# Editing a nanobody against a DUF2141 protein

The target is a DUF2141 domain-containing protein from Sphingomonadaceae.

Target sequence: MIPLALVAITALHAVPQRDLGKAEGACRPSETGPAFMVQVDGLKDRSGLLKLEVYPSTDADFLDDDTHLVEKGLVFRRVEVSPAMTGPVRICVRVPSPGRYAISLLHDRNGDHRFNISIDGIGFASNPKLGWSKPKASNSSAIATSGITPTVIVINYRHGLSMRPDRP

Starting nanobody, numbered sequentially along the chain: QVQLVESGGGLVQAGGSLRLSCAASGFKHSIFAMAWYRQAPGKEREWVAAIHFNGSDTKYADSVKGRFTISRDNAKNTVYLQMNSLKPEDTAVYYCYVFTLRDYWGQGTQVTVSA

This is the structural model for those sequences.
């Protein structure tokens, strides 16, 4: 009989950093929750990948290193998908319990798994106005129920010297 | 791993000048902005100056406009704060700040302006 500690250690070593939070975040067929259904608005195009990430709703943990969050036993979820070529774009992500979570969404338009401010897009739950510093977790969060919670994230892209939506 | 290393602080007489540097390394994502903040004893940390990722658009707190200049050396990934016409009220620990997708802070460098 393999002890639970050995199984957990083996599973962590087998998961690439890029895939951290994906198994936990993947919605099931006929998902009942707790989960967010994120509608993605304002896409510049349907190229590349969308990367949705869920964090604890505190400034210390929001957008922190995924390995650090997982090692501390804090919530971290990731869903990475190609945008649908037509129609609405929606991303389902599971969360561990009802509550407040910070959410980021990256439009990685060339699929290189890096944020390039010149070509990529970024959005956050509650759609805060983006400035020259990290948005606060309280302004980048949504509240999950026990069911499926709909929410809308509008993607921001570079416009000259600022990041904002392509259309108001 | 990300590192921010500030230098250039020290003691200077009022009316003098100092140039602060912050060498940044280990970033894999684009930097949105770099900035300087300062914190005097018993006060909250306050924003001083910022420079946009394009290297040319800058912003300054009203208290330092015309006296301080923020600049960036793209080849060295280093941000500078040229501080001229220093006043005793500029005495503080100055912190380098980098925003990429996370907040990154330096450890601070002390600036002391004697009357």

All structures and outcomes here come from a prediction model, and real binding may differ.

## Ile51Tyr + Phe53Gln

Q: What happens when the binder's CDR2 gains one aromatic ring and loses another?

A: The candidate ranks lower than the start, which remains the working design. Neither has a reliable placement on the target, so contacts cannot explain the difference.

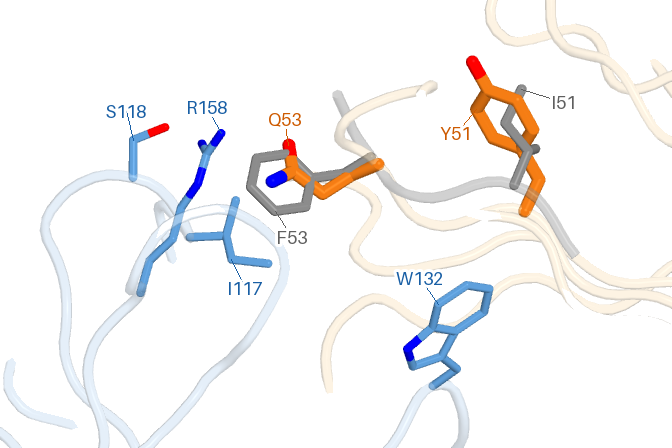
Ile51Tyr + Phe53Gln near target Ile117, Trp132 and Arg158, with old side chains gray, new ones orange and target residues blue. Here and below, any dashes link polar atoms that lie close in one sampled model; a bond that most other predictions lack is treated as absent in the text.

## Phe99Glu

Q: How does an acid fare in place of a CDR3 ring?

A: Predicted binding is about the same, and the edit is dropped. The pose stays uncertain, so this says little about what the position prefers.

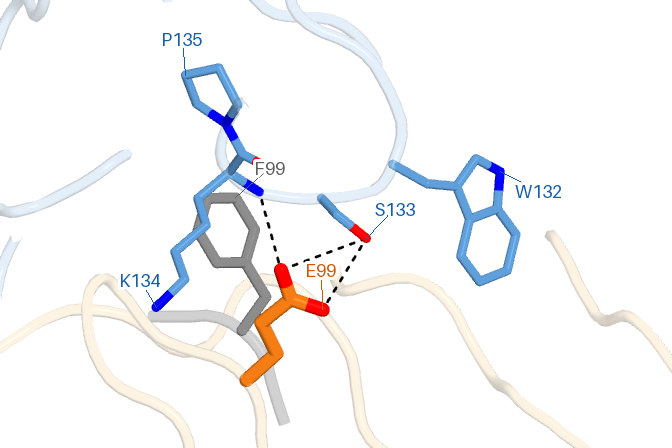
Phe99Glu with target Trp132, Ser133 and Lys134.

## Asp103Asn

Q: Does neutralizing this CDR3 acid matter?

A: The ranking hardly moves, and Asp103 stays. Without a dependable pose, neither side chain can be assigned a partner.

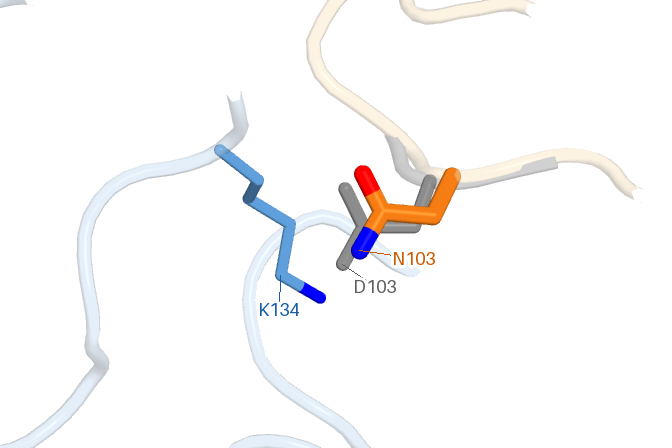
Asp103Asn with target Lys134.

## Ser30Arg

Q: What does a long, positive side chain do in CDR1?

A: Predicted affinity decreases, and Ser30 stays. The docking is too uncertain to show why.

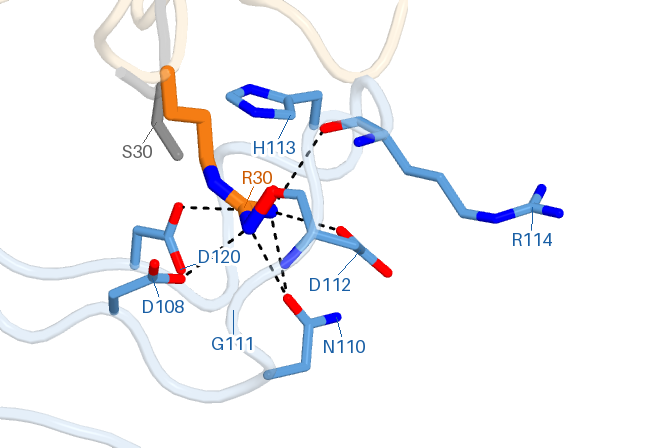
Ser30Arg near target Asp112, Arg114 and Asp120, with the old binder laid onto the new pose.

## Ser30Thr + Ala50Val + Arg102Ala

Q: What comes of enlarging small residues in CDR1 and CDR2 while trimming an arginine in CDR3?

A: The combination is predicted to destabilize the complex and is discarded. No trustworthy interface emerges, and no single edit can be blamed.

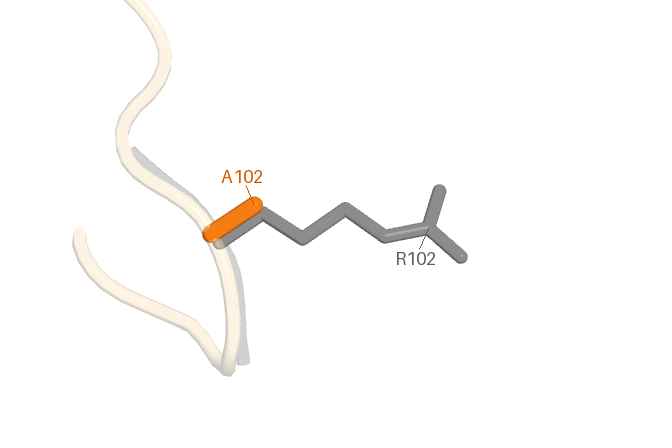
Arg102Ala, with the old binder laid onto the new pose and no target residue close enough to draw.

## Asn54Tyr

Q: How does an extra ring in CDR2 affect the design?

A: Predicted affinity is essentially unchanged. The binder still finds no clear position, and Asn54 is retained.

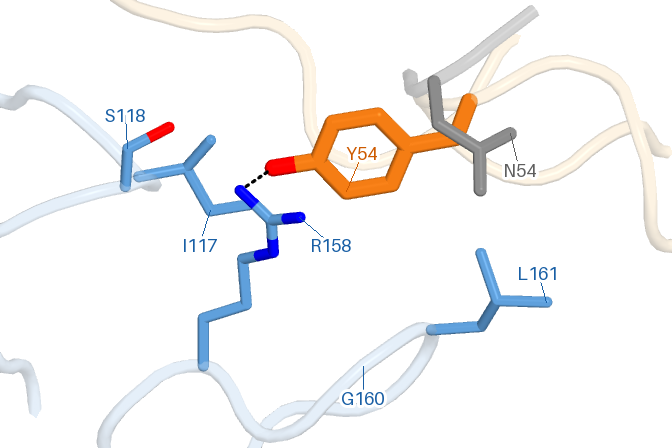
Asn54Tyr with target Ile117, Arg158 and Leu161.

## His29Leu + Phe53Tyr

Q: What follows from a hydrophobic residue in CDR1 and an added hydroxyl in CDR2?

A: This pair ranks lower and is set aside. Its placement is too doubtful to suggest a cause.

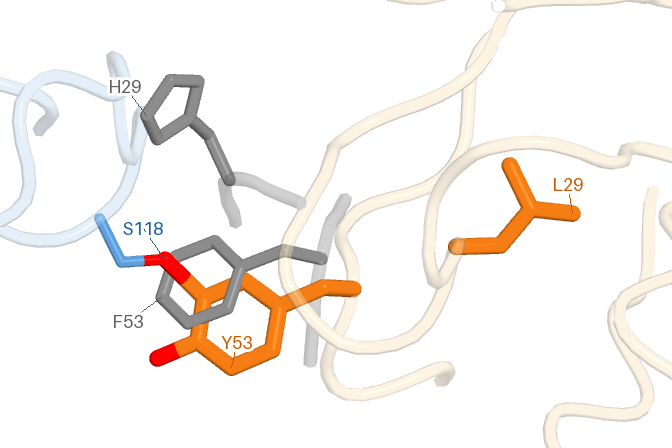
His29Leu + Phe53Tyr near target Ser118, with the old binder laid onto the new pose.

## His29Tyr

Q: How does a larger ring fare at this CDR1 position?

A: Predicted binding is weaker, again with no reliable contacts to interpret. The start is still the working design.

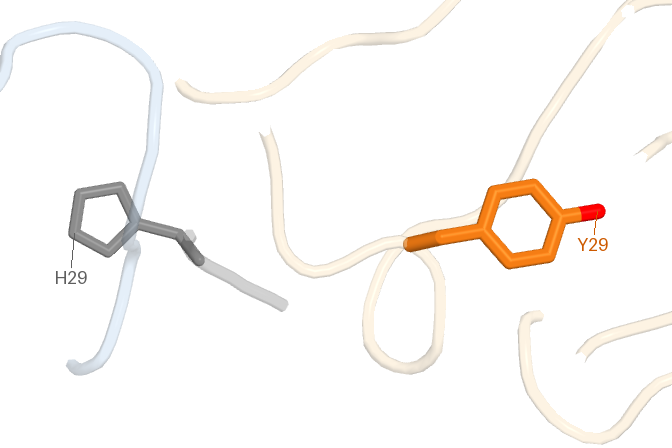
His29Tyr, with the old binder laid onto the new pose and no target residue close enough to draw.

## His29Asn + Phe99Leu

Q: What if rings in CDR1 and CDR3 give way to an amide and an aliphatic side chain?

A: Predicted affinity increases greatly, and this becomes the working design. A well-defined pose appears. The binder's Asn29 lies against target Phe115 and hydrogen-bonds to its backbone, while Leu99 packs against target Trp132, Ser133 and Lys134.

An amide suits an exposed backbone, and leucine may fit its site more easily than a rigid ring. Neither edit is tested alone, so the credit belongs to the pair.

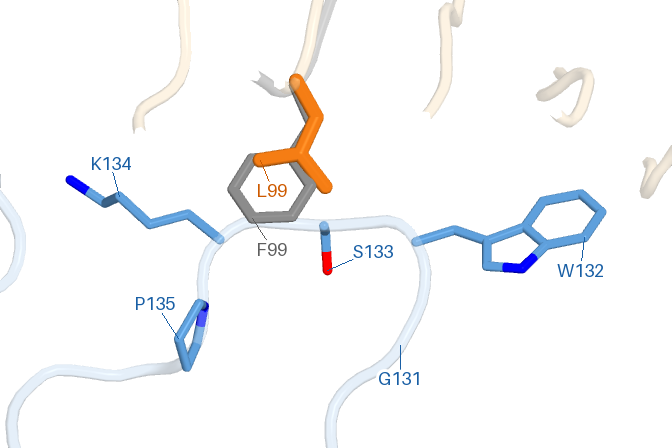
Phe99Leu with target Trp132, Ser133 and Lys134.

## Tyr97Asn

Q: What happens when a small amide replaces the tyrosine at the base of CDR3?

A: The candidate ranks far lower, so Tyr97 stays. The tyrosine rests on target Ser133 and hydrogen-bonds to the backbone of Lys134, and with asparagine the pose becomes uncertain. The shorter side chain probably cannot reach far enough to do both jobs.

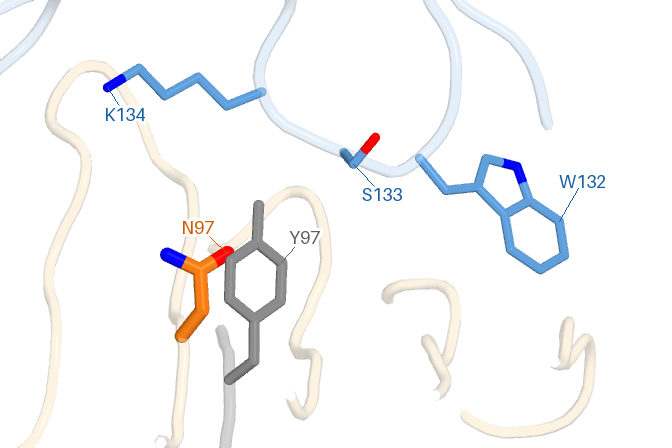
Tyr97Asn with target Trp132, Ser133 and Lys134.

## Ser30Gly + Asp103Glu

Q: What is the effect of removing a CDR1 side chain and lengthening a CDR3 acid?

A: Predicted binding is much weaker, and both edits are dropped. In the working design, Ser30 hydrogen-bonds to the backbones of target Phe115 and Ile117 and touches Asn116, while Asp103 forms a salt bridge with target Lys134.

The candidate has no settled pose. Glycine may loosen the loop, or glutamate may misplace the charge.

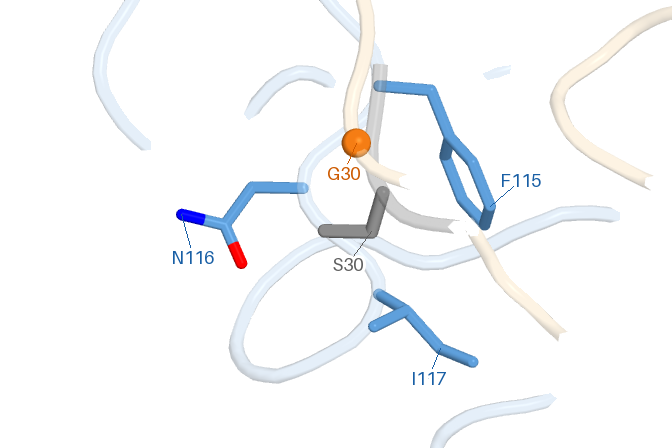
Ser30Gly with target Phe115, Asn116 and Ile117.

## His52Arg

Q: How does arginine compare with histidine in CDR2?

A: The two rank about level, and His52 stays. Both pack against target Trp132 and hydrogen-bond to the backbone of Leu161, which may explain the tie.

Packing on Leu161 passes from position 52 to the binder's Phe53. The binder's Phe32 and Leu99 also lose touch with Trp132, and Leu101 with target Ile122, at no clear net cost.

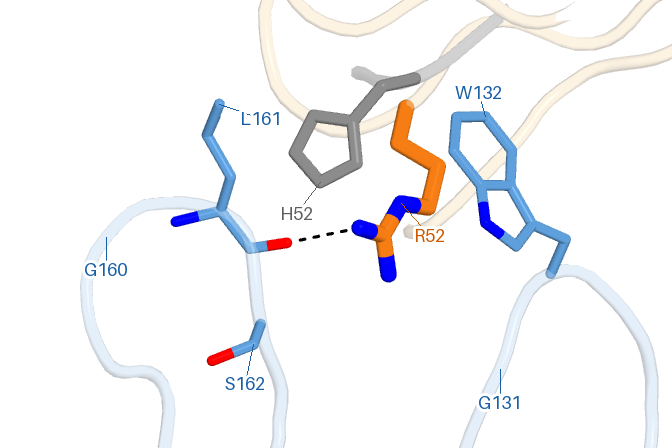
His52Arg with target Trp132 and Leu161.

## Ser30Arg + Asp57Gln

Q: What does arginine in CDR1 do now, paired with a longer, neutral residue in CDR2?

A: The pair is predicted to destabilize the complex severely and is discarded. Ser30 had sat against the target's Phe115 to Ile117 stretch, and Asp57 against Leu161, but now no pose is dependable. Arginine may be too bulky so near the target backbone, although Asp57Gln could also contribute.

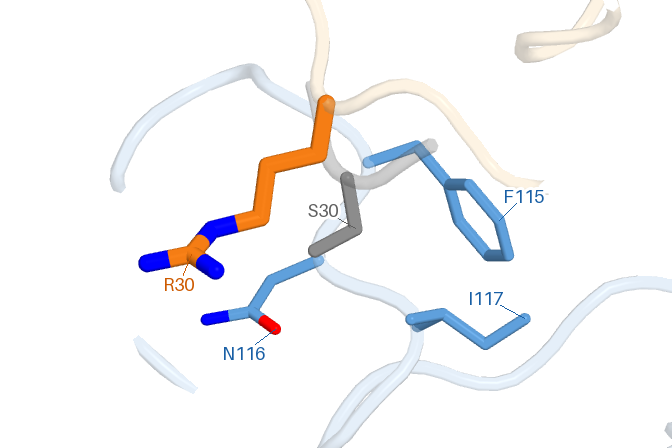
Ser30Arg with target Phe115, Asn116 and Ile117.

## Phe32Asp + Thr58Ile

Q: What results from making a CDR1 residue charged and a CDR2 residue hydrophobic?

A: Predicted affinity decreases sharply, and neither edit is kept. The binder's Phe32 packs against target Ile117, Trp132 and Met163, whereas Thr58 only grazes Trp132. Putting a charge among nonpolar residues is the likelier reason the pose loses definition, though that edit is not isolated.

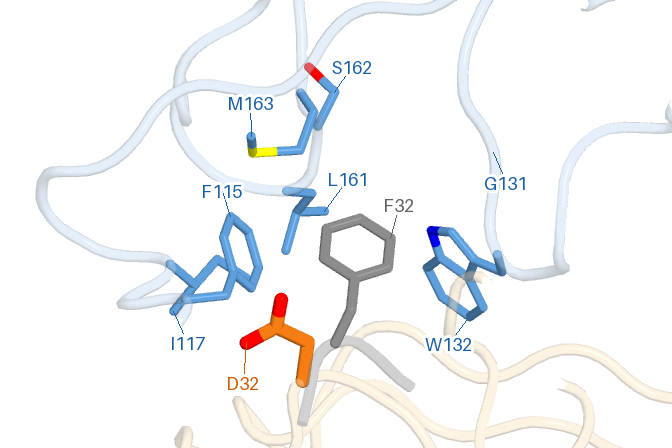
Phe32Asp near target Ile117, Trp132 and Met163, with the variant laid onto the earlier design's pose.

## Ala33Val

Q: What does a slightly larger nonpolar side chain do in CDR1?

A: Predicted binding is stronger, and Val33 joins the working design. Both alanine and valine contact target Trp132. With the partner unchanged, valine presumably covers the tryptophan's broad ring more fully.

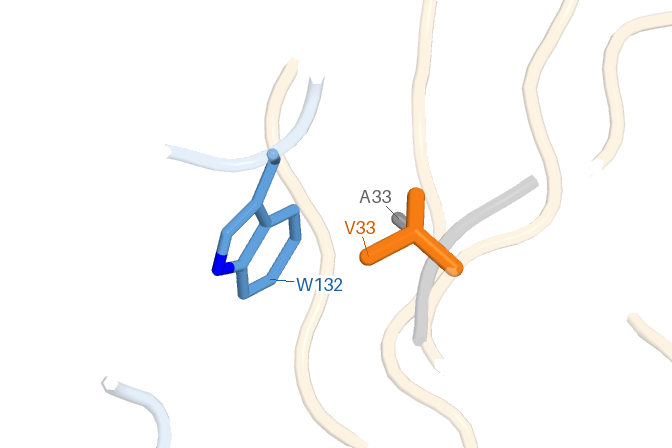
Ala33Val with target Trp132.

## Ser30Asp + Phe32Ile + Asp57Ser

Q: What happens when CDR1 gains an acid and loses a ring, while CDR2 loses an acid?

A: The candidate ranks higher, and all three edits are carried forward. The binder's Asp30 keeps the main-chain hydrogen bond with target Phe115, the bond to Ile117's backbone and the contacts with Asn116 and Ile117. It trades serine's other bond to Phe115 for packing against that residue.

Ile32 stays on target Ile117 and exchanges Trp132 and Met163 for Phe115, keeping nonpolar company. Ser57 touches target Leu161 as aspartate did, but without a charge, and Leu101 loses contact with target Ile122. A better fit around Phe115 is plausible, but the edits' separate shares are unknown.

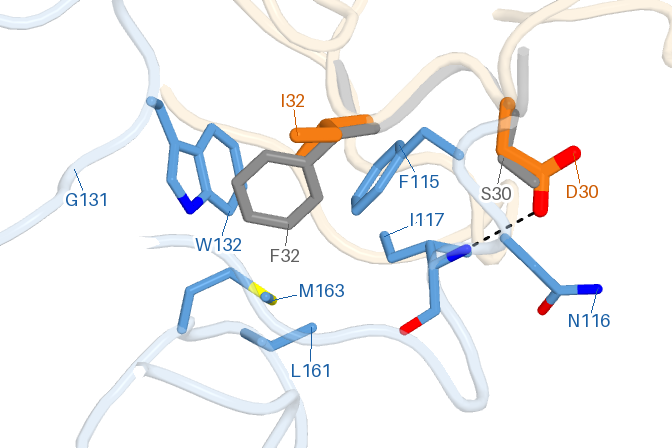
Ser30Asp + Phe32Ile with target Phe115, Asn116, Ile117 and Trp132.

## What this target wants from a binder

The best design combines His29Asn, Ser30Asp, Phe32Ile, Ala33Val, Asp57Ser and Phe99Leu. It ranks far higher than the start and has a confidently predicted interface.

Final sequence: QVQLVESGGGLVQAGGSLRLSCAASGFKNDIIVMAWYRQAPGKEREWVAAIHFNGSSTKYADSVKGRFTISRDNAKNTVYLQMNSLKPEDTAVYYCYVLTLRDYWGQGTQVTVSA

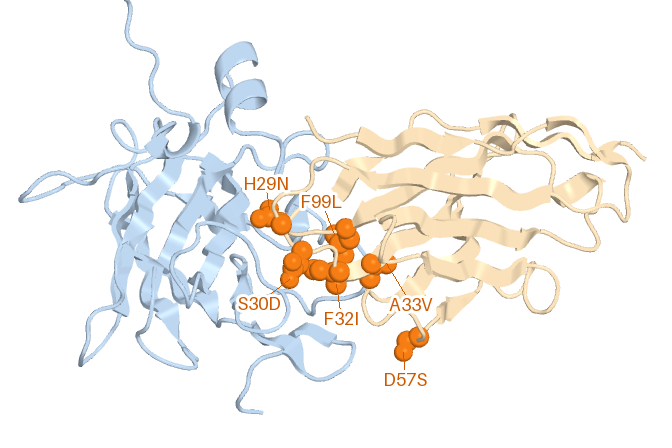
The final complex, with the target pale blue, the binder pale orange and side chains that differ from the start as orange spheres.

Along the target's Phe115 to Ile117 loop, the predictions favor compact polar residues at binder positions 29 and 30 for backbone hydrogen bonding, and a hydrophobic residue at 32. Around target Trp132, they favor Val33 and Leu99, joined by Ala50, His52 and Lys59. Nearby, the binder's His52 and Ser57 meet Leu161, while Phe53 meets Ile117 and Arg158.

In CDR3, the predictions favor keeping Tyr97 against target Ser133 and Lys134. Leu101 covers target Leu106 and Phe115, and salt bridges link Asp103 to target Lys134 and Arg102 to target Asp64, though these contacts are not tested singly in this pose.

The clearest thing to avoid is shrinking Tyr97 to asparagine. Arginine at 30 is also disfavored, as are, on the less certain evidence of paired edits, glycine at 30, aspartate at 32 and glutamate at 103.